Designing a minibinder against a nucleotidyltransferase domain

A phenylalanine on a target loop offers its ring to the binder, in a nonpolar patch flanked by charged side chains. The target is a polymerase beta nucleotidyltransferase domain-containing protein from Bacteroidota, possibly just one domain of it. All structures and binding effects here are computed, not measured.

Target sequence: MKELRLDIKPRAHITRYVFGSAVYSDTPSDIDVAIIYDRQYVSVEDAIAYRRALVNEMRVLNSMMIDAILLSMEEEMEMAFLENAKYLAF

Starting binder, 83 residues: QELRKLIIDVEAPKGKNLRLDQITGSSPKEDLSVERPTPLSGNKVRVTVPMDAEIIVVWALVDGKPAKKRVPADKSTIKVKLN

Here is the predicted structure of the unmutated complex.
């Protein structure tokens, strides 16, 4: 696994995960991130702003392309987007 | 903020189930938007993105596993092949 810089400011009621090739490859071409927020405490607008800041900061810290999907907890329960993925919380 | 509509025609690998999730848009300097597509017919969806979005990422599940594809947002109808 490539060593990544993941010093990203946390936020209450938002969880973040790296998944995809960055988890299992030494030479990933990009970093995939899933951001899951609790809609009861974080508005969709605030979650979008957090995603934007995270992507921009991670791109600078790692000099890599960052792609982030944003899901509420309810959307992830319905979609199960990460169920069959290998991921690491950060 | 000015917005535009795109039609995204998504093709999954033969024999695999496709479930579209989300489309995100970006410019060269930053991410711009997170959008939920509106189903049209077949595997075509409509999405609204900022006028200055130059790249979109299509996020989906292919046989229940995460998949994505980055494509230029340079046409009003964009064909995307997921692998």
């Amino acid at each position: 696994m490539k060593e990544l810089r993941l010093d990203i400011k946390p936020r209450a009621h938002i969880t973040r995960y790296v998944f995809g090739s960055a988890v299992y490859s030494d030479t990933p071409s990009d970093i995939d991130v899933a951001i899951i927020y609790d809609r009861q405490y974080v508005s969709v607008e605030d979650a979008i702003a957090y995603r934007r800041a995270l992507v921009n900061e991670m791109r600078v810290l790692n000099s890599m392309m960052i792609d982030a999907i944003l899901l509420s907890m309810e959307e992830e329960m319905e979609m199960a987007f990460l169920e069959n993925a290998k991921y690491l919380a950060f | 903020q000015e917005l535009r509509k795109l039609i995204i025609d998504v093709e999954a690998p033969k024999g695999k189930n496709l479930r579209l999730d989300q489309i995100t848009g970006s410019s060269p300097k930053e991410d711009l938007s997170v959008e939920r597509p509106t189903p049209l017919s077949g595997n075509k969806v409509r999405v609204t993105v900022p006028m200055d979005a130059e790249i979109i990422v299509v996020w989906a599940l292919v046989d229940g596993k995460p998949a994505k594809k980055r494509v230029p947002a340079d046409k009003s109808t964009i064909k995307v092949k997921l692998n």

That ring is the target's Phe81, near Met79 and Phe19. Acidic Asp30, Asp32 and Asp67 form one charged region of the target, and a helix bearing Arg51 and Arg52 forms another. Each step makes one substitution in the parent sequence, the best binder so far, and is judged against it. The parent changes only where stated.

What is your best estimate: does G64S strengthen, weaken or preserve binding?

Result: It weakens it greatly, by this estimate. The binder's loop residue Gly64 hydrogen-bonds through its backbone to the target's Asn84. With serine, no reliable bound arrangement emerges. The loop may need a backbone shape that only glycine adopts easily.

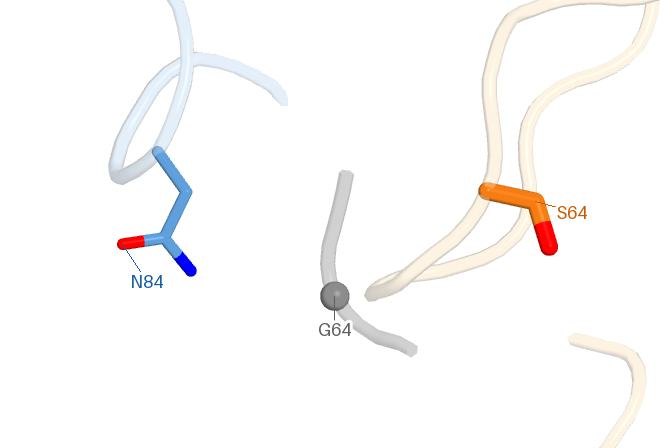
G64S overlaid on the parent's pose near Asn84, with the old side chain gray, the new one orange and target residues blue. Throughout, dashed lines are the polar contacts of just the one model drawn; only those that persist from model to model count as bonds in the text.

I'm worried about what R70Y might do to predicted binding. Should I be?

Result: Yes, binding is predicted to worsen sharply. On the binder's seventh strand, Arg70 lies against the target's Met65 and forms a salt bridge with Asp67. Tyrosine still reaches Met65 and hydrogen-bonds to Asp30 and Asp67, but it brings no positive charge, which probably matters in this acidic region.

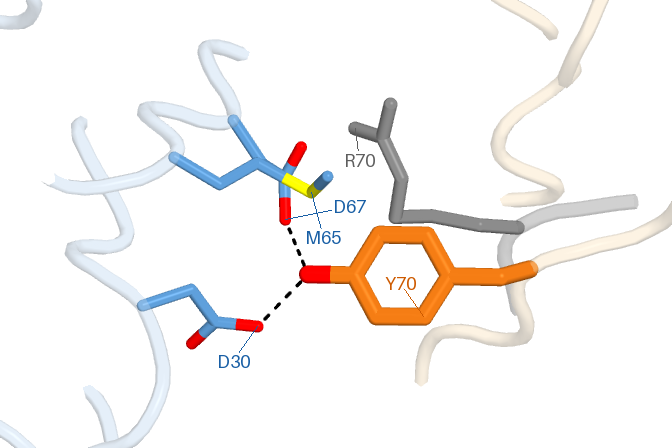
R70Y with the target's Asp30, Met65 and Asp67.

Is L61V a predicted upgrade?

Result: No, a downgrade. Leu61, on the binder's sixth strand, rests against the target's Met79 and Phe81. Valine touches only Phe81, and the binder's Arg19 loses its salt bridge to the target's Glu78. The shorter side chain likely fills the nonpolar patch less well.

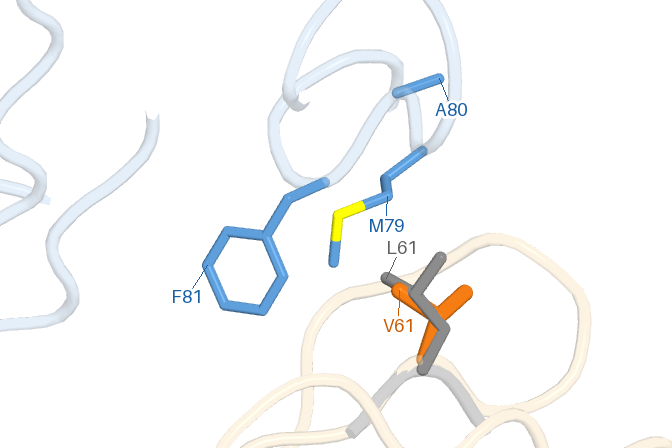
L61V with the target's Met79, Ala80 and Phe81.

True or false: D31S would boost the binder's predicted affinity.

Result: False; modelled affinity goes down. Asp31, on the binder's third strand, pairs with the target's Arg51, touches Val55 and bonds through its backbone to Arg52. Serine retains only a hydrogen bond to Arg51, probably a poor replacement for the charge pair.

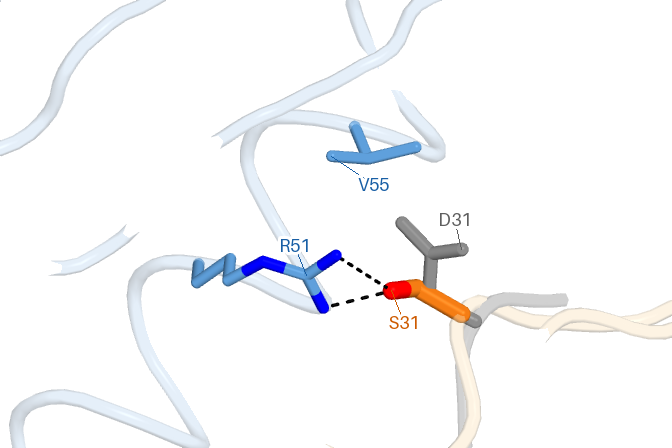
D31S with the target's Arg51 and Val55.

Would you estimate that D21P strengthens, weakens or preserves binding?

Result: It roughly preserves it, by this estimate. Asp21, on the binder's second strand, leans on the target's Met79. Proline adds contact with Phe81, yet this brings no clear gain.

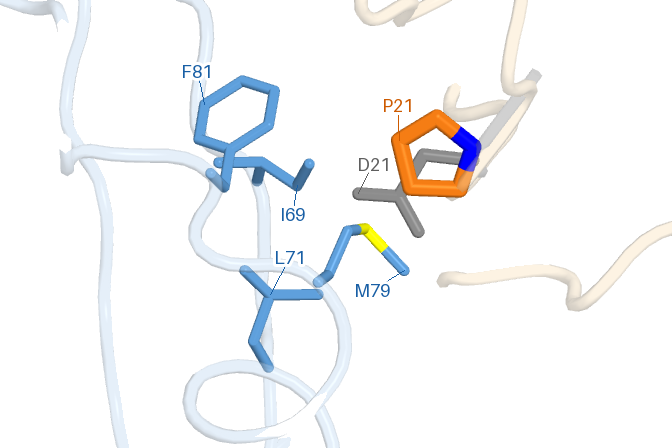
D21P with the target's Ile69, Leu71, Met79 and Phe81.

Should I worry about the computed effect of R70K?

Result: Yes, binding is predicted to worsen. Lysine keeps the salt bridge to the target's Asp67 and adds one to Asp30, but gives up Met65. Since tyrosine also scores below the parent, this position seems to want both arginine's charge and its broad, flat tip for packing.

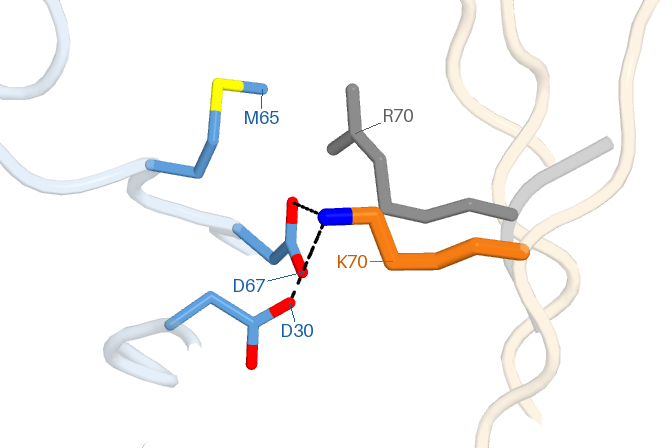
R70K with the target's Asp30, Met65 and Asp67.

Does R36K count as an upgrade in the model?

Result: No, more of a sidegrade. From a binder loop, Arg36 forms a salt bridge with the target's Glu75 and a hydrogen bond to the Leu70 backbone. Lysine holds no lasting contact, so those interactions appear dispensable.

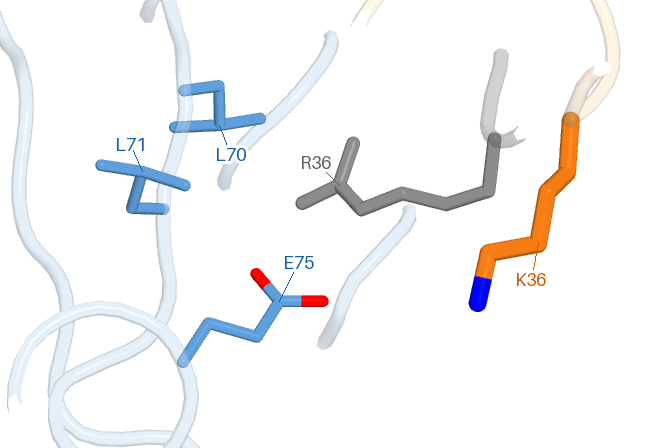
R36K with the target's Leu70, Leu71 and Glu75.

True or false: Q22M is expected to raise affinity.

Result: False; predicted affinity falls. Gln22, on the binder's second strand, sits against the target's Ile69 and hydrogen-bonds to the Leu70 backbone. Methionine cannot donate that bond and settles on Met79 instead, while the binder's Leu61 loses Met79 and its Arg19 loses Glu78. A polar tip may suit this spot better.

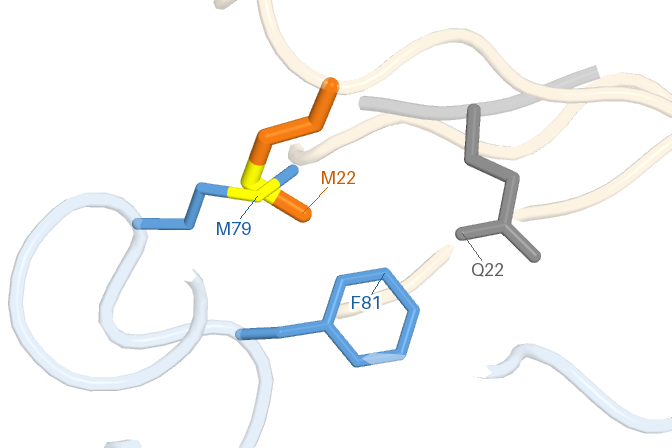
Q22M with the target's Met79 and Phe81, the parent overlaid on the new pose.

What is your estimate for L20R: stronger, weaker or unchanged binding?

Result: Weaker, by this estimate. Leu20, also on the binder's second strand, only grazes the target's Met79, and arginine finds no stable partner. The binder shifts, and its Arg19 and Asp21 come away from Met79. Leucine may help hold the strand in place.

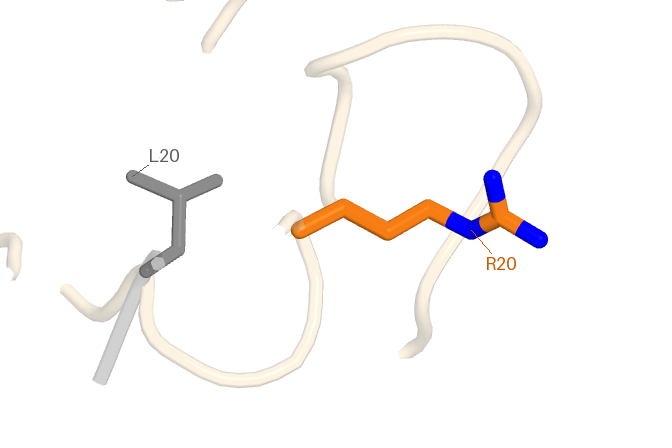
L20R, the parent overlaid on the new pose, with no target residue close enough to draw.

I'm uneasy about how D21V might affect predicted binding. Should I be?

Result: No, it is expected to enhance it, and D21V enters the parent sequence. Where aspartate touches the target's Met79, valine touches both Met79 and Phe81, though the binder's Leu61 lets go of Met79. Proline reaches the same residues without benefit, so contacts alone do not explain the gain. Valine may succeed by being both nonpolar and well suited to a strand.

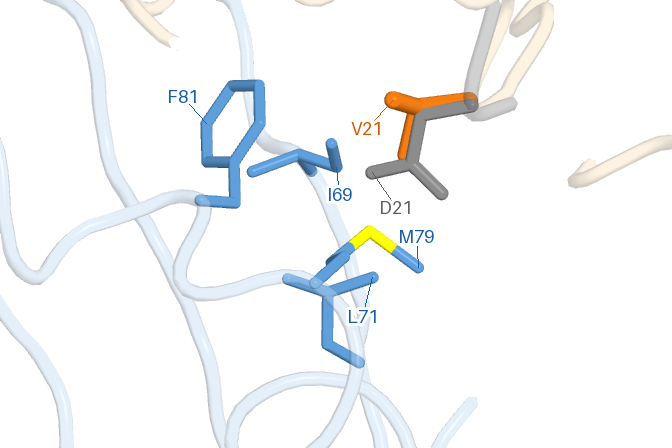
D21V with the target's Ile69, Leu71, Met79 and Phe81.

Is P28Q an upgrade, as modelled?

Result: No, it comes out about even. In this binder loop, proline and glutamine alike just brush the target's Arg59. The binder's Asp31 loses its backbone bond to Arg52 at no evident cost.

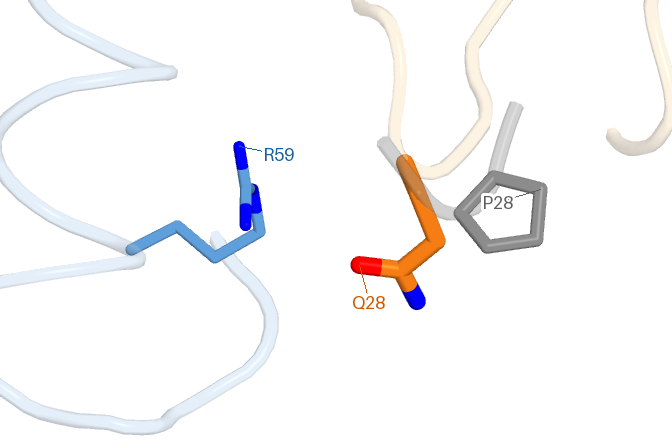
P28Q with the target's Arg59.

True or false: Q22K would lift computed affinity.

Result: False; predicted affinity stays about level. Lysine keeps contact with the target's Ile69 and trades the Leu70 hydrogen bond for packing against Leu71 and a salt bridge with Glu75. One polar anchor apparently stands in for another.

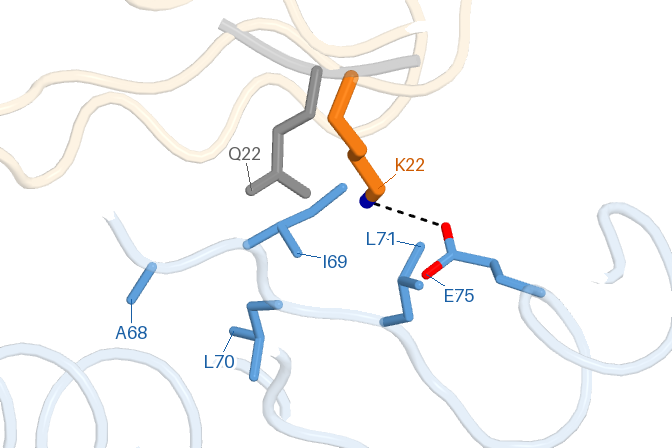
Q22K with the target's Ile69, Leu70, Leu71 and Glu75.

By your best estimate, does A53V strengthen, weaken or preserve binding?

Result: It strengthens it, by this estimate, and A53V joins D21V in the parent sequence. Neither alanine nor valine in this binder loop holds contact with the target. Elsewhere, the binder's Arg70 gains a salt bridge to the target's Asp30, and its Val21 leaves Phe81. Any benefit is presumably indirect, and the contacts do not settle its cause.

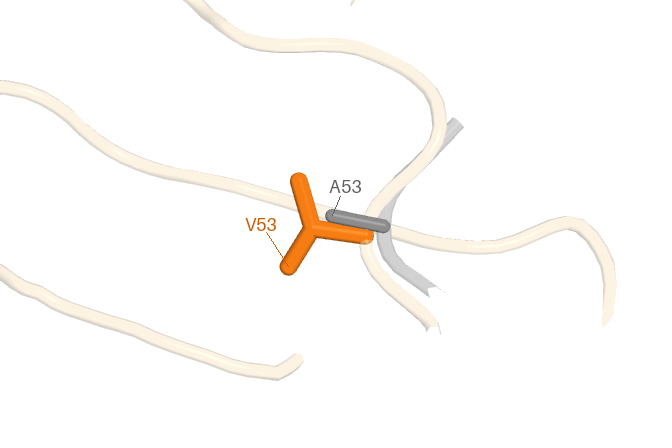
A53V, with no target residue close enough to draw.

Should I worry about predicted binding with Q22M in this new parent?

Result: Yes, binding is again predicted to worsen. This time methionine stays on the target's Ile69, but it neither keeps the Leu70 hydrogen bond nor replaces it as lysine does. The binder's Arg70 also loses its bridge to Asp30. Nonpolar contact alone seems insufficient at position 22.

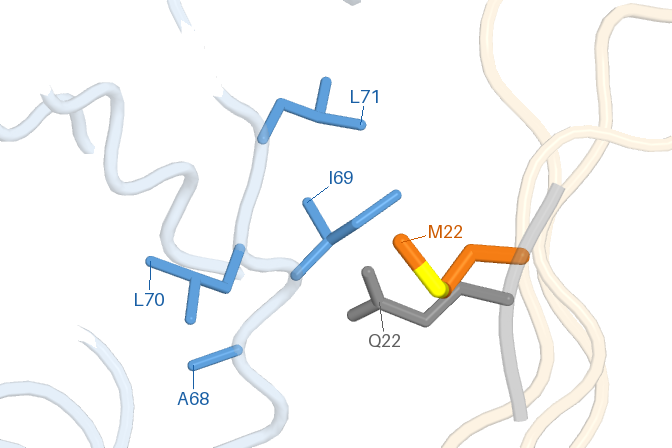
Q22M with the target's Ala68, Ile69, Leu70 and Leu71.

Does the model make L61R an upgrade?

Result: No, a large predicted downgrade. The binder's Leu61 rests on the target's Phe81, whereas arginine makes no lasting contact. Taken with valine, this suggests that the patch needs a nonpolar side chain of sufficient reach.

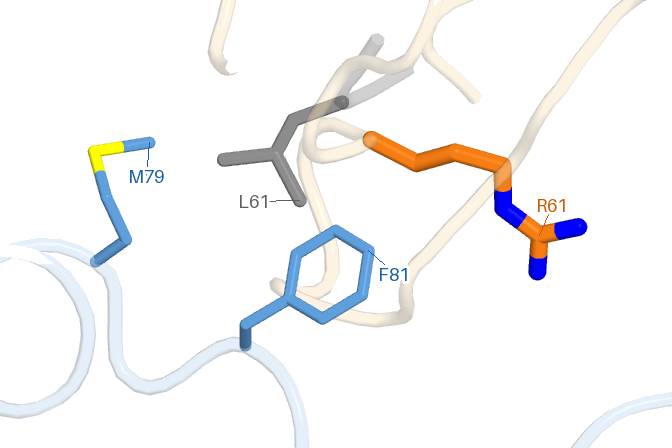
L61R with the target's Met79 and Phe81.

True or false: D31E would increase predicted affinity.

Result: False; it goes down in the model. In this parent, the binder's Asp31 pairs with the target's Arg51, bonds through its backbone to Arg52 and Asn56, and touches Val55. Glutamate keeps only the Val55 contact. The charge is the same, so the extra carbon probably spoils the geometry.

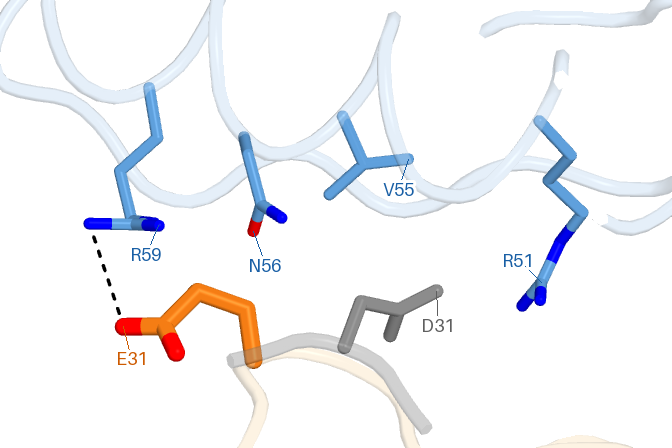
D31E with the target's Arg51, Val55, Asn56 and Arg59.

Would you estimate stronger, weaker or unchanged binding with D31I?

Result: Weaker, by this estimate. Isoleucine likewise keeps only the target's Val55. The binder's Gln22 and Ser33 pick up hydrogen bonds to Arg51, but its Thr24 and Val34 lose their packing there. All three replacements for Asp31 forfeit the Arg51 salt bridge, a likely shared cause.

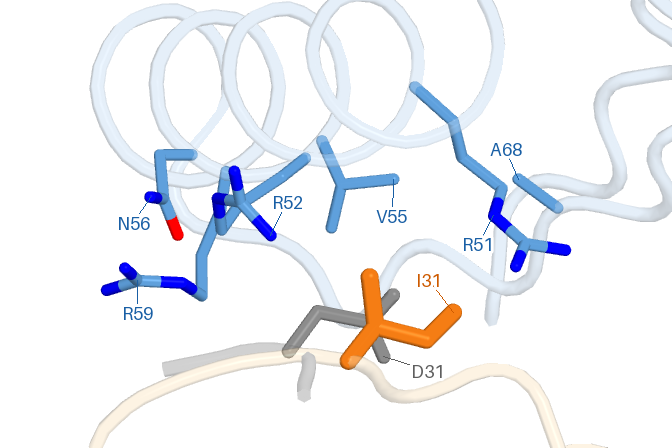
D31I with the target's Arg51, Arg52, Val55 and Asn56.

The best design overall carries D21V and A53V. It is predicted to bind far better than the starting binder, with a confidently modelled interface.

Final binder: QELRKLIIDVEAPKGKNLRLVQITGSSPKEDLSVERPTPLSGNKVRVTVPMDVEIIVVWALVDGKPAKKRVPADKSTIKVKLN

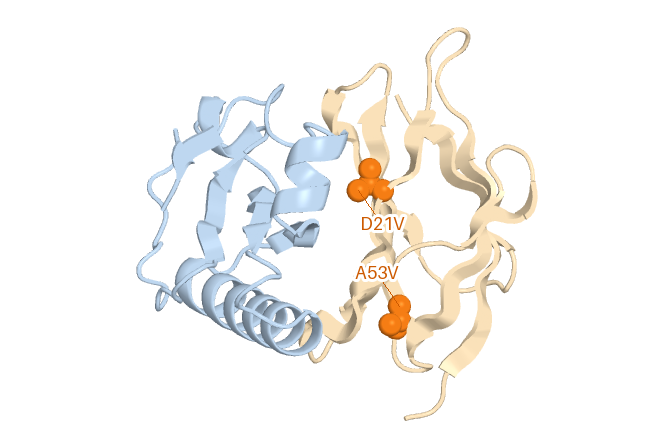
The final complex, with the target pale blue, the binder pale orange and the side chains that differ from the start as orange spheres.

So what does this target want? The predictions favor nonpolar cover for its Met79 and Phe81, supplied by the binder's Val21 and Leu61. The binder's Trp59 spans the target's Phe19, Ile69 and Phe81, though no step tests it. Opposite the target's aspartates, the predictions favor arginine at binder position 70, alongside the untested Lys68. Opposite the target's Arg51, they favor the short acidic Asp31.

Binder position 22 appears to need a long side chain with a polar tip, such as glutamine or lysine. Gly64, Leu20 and Val53 are favored too, probably for shaping the binder, while positions 28 and 36 tolerate the changes tried. The predictions argue against arginine at 20 or 61, a shorter side chain at 61, methionine at 22 and serine at 64. They also caution against assuming that equal charge means equal fit at 31 or 70.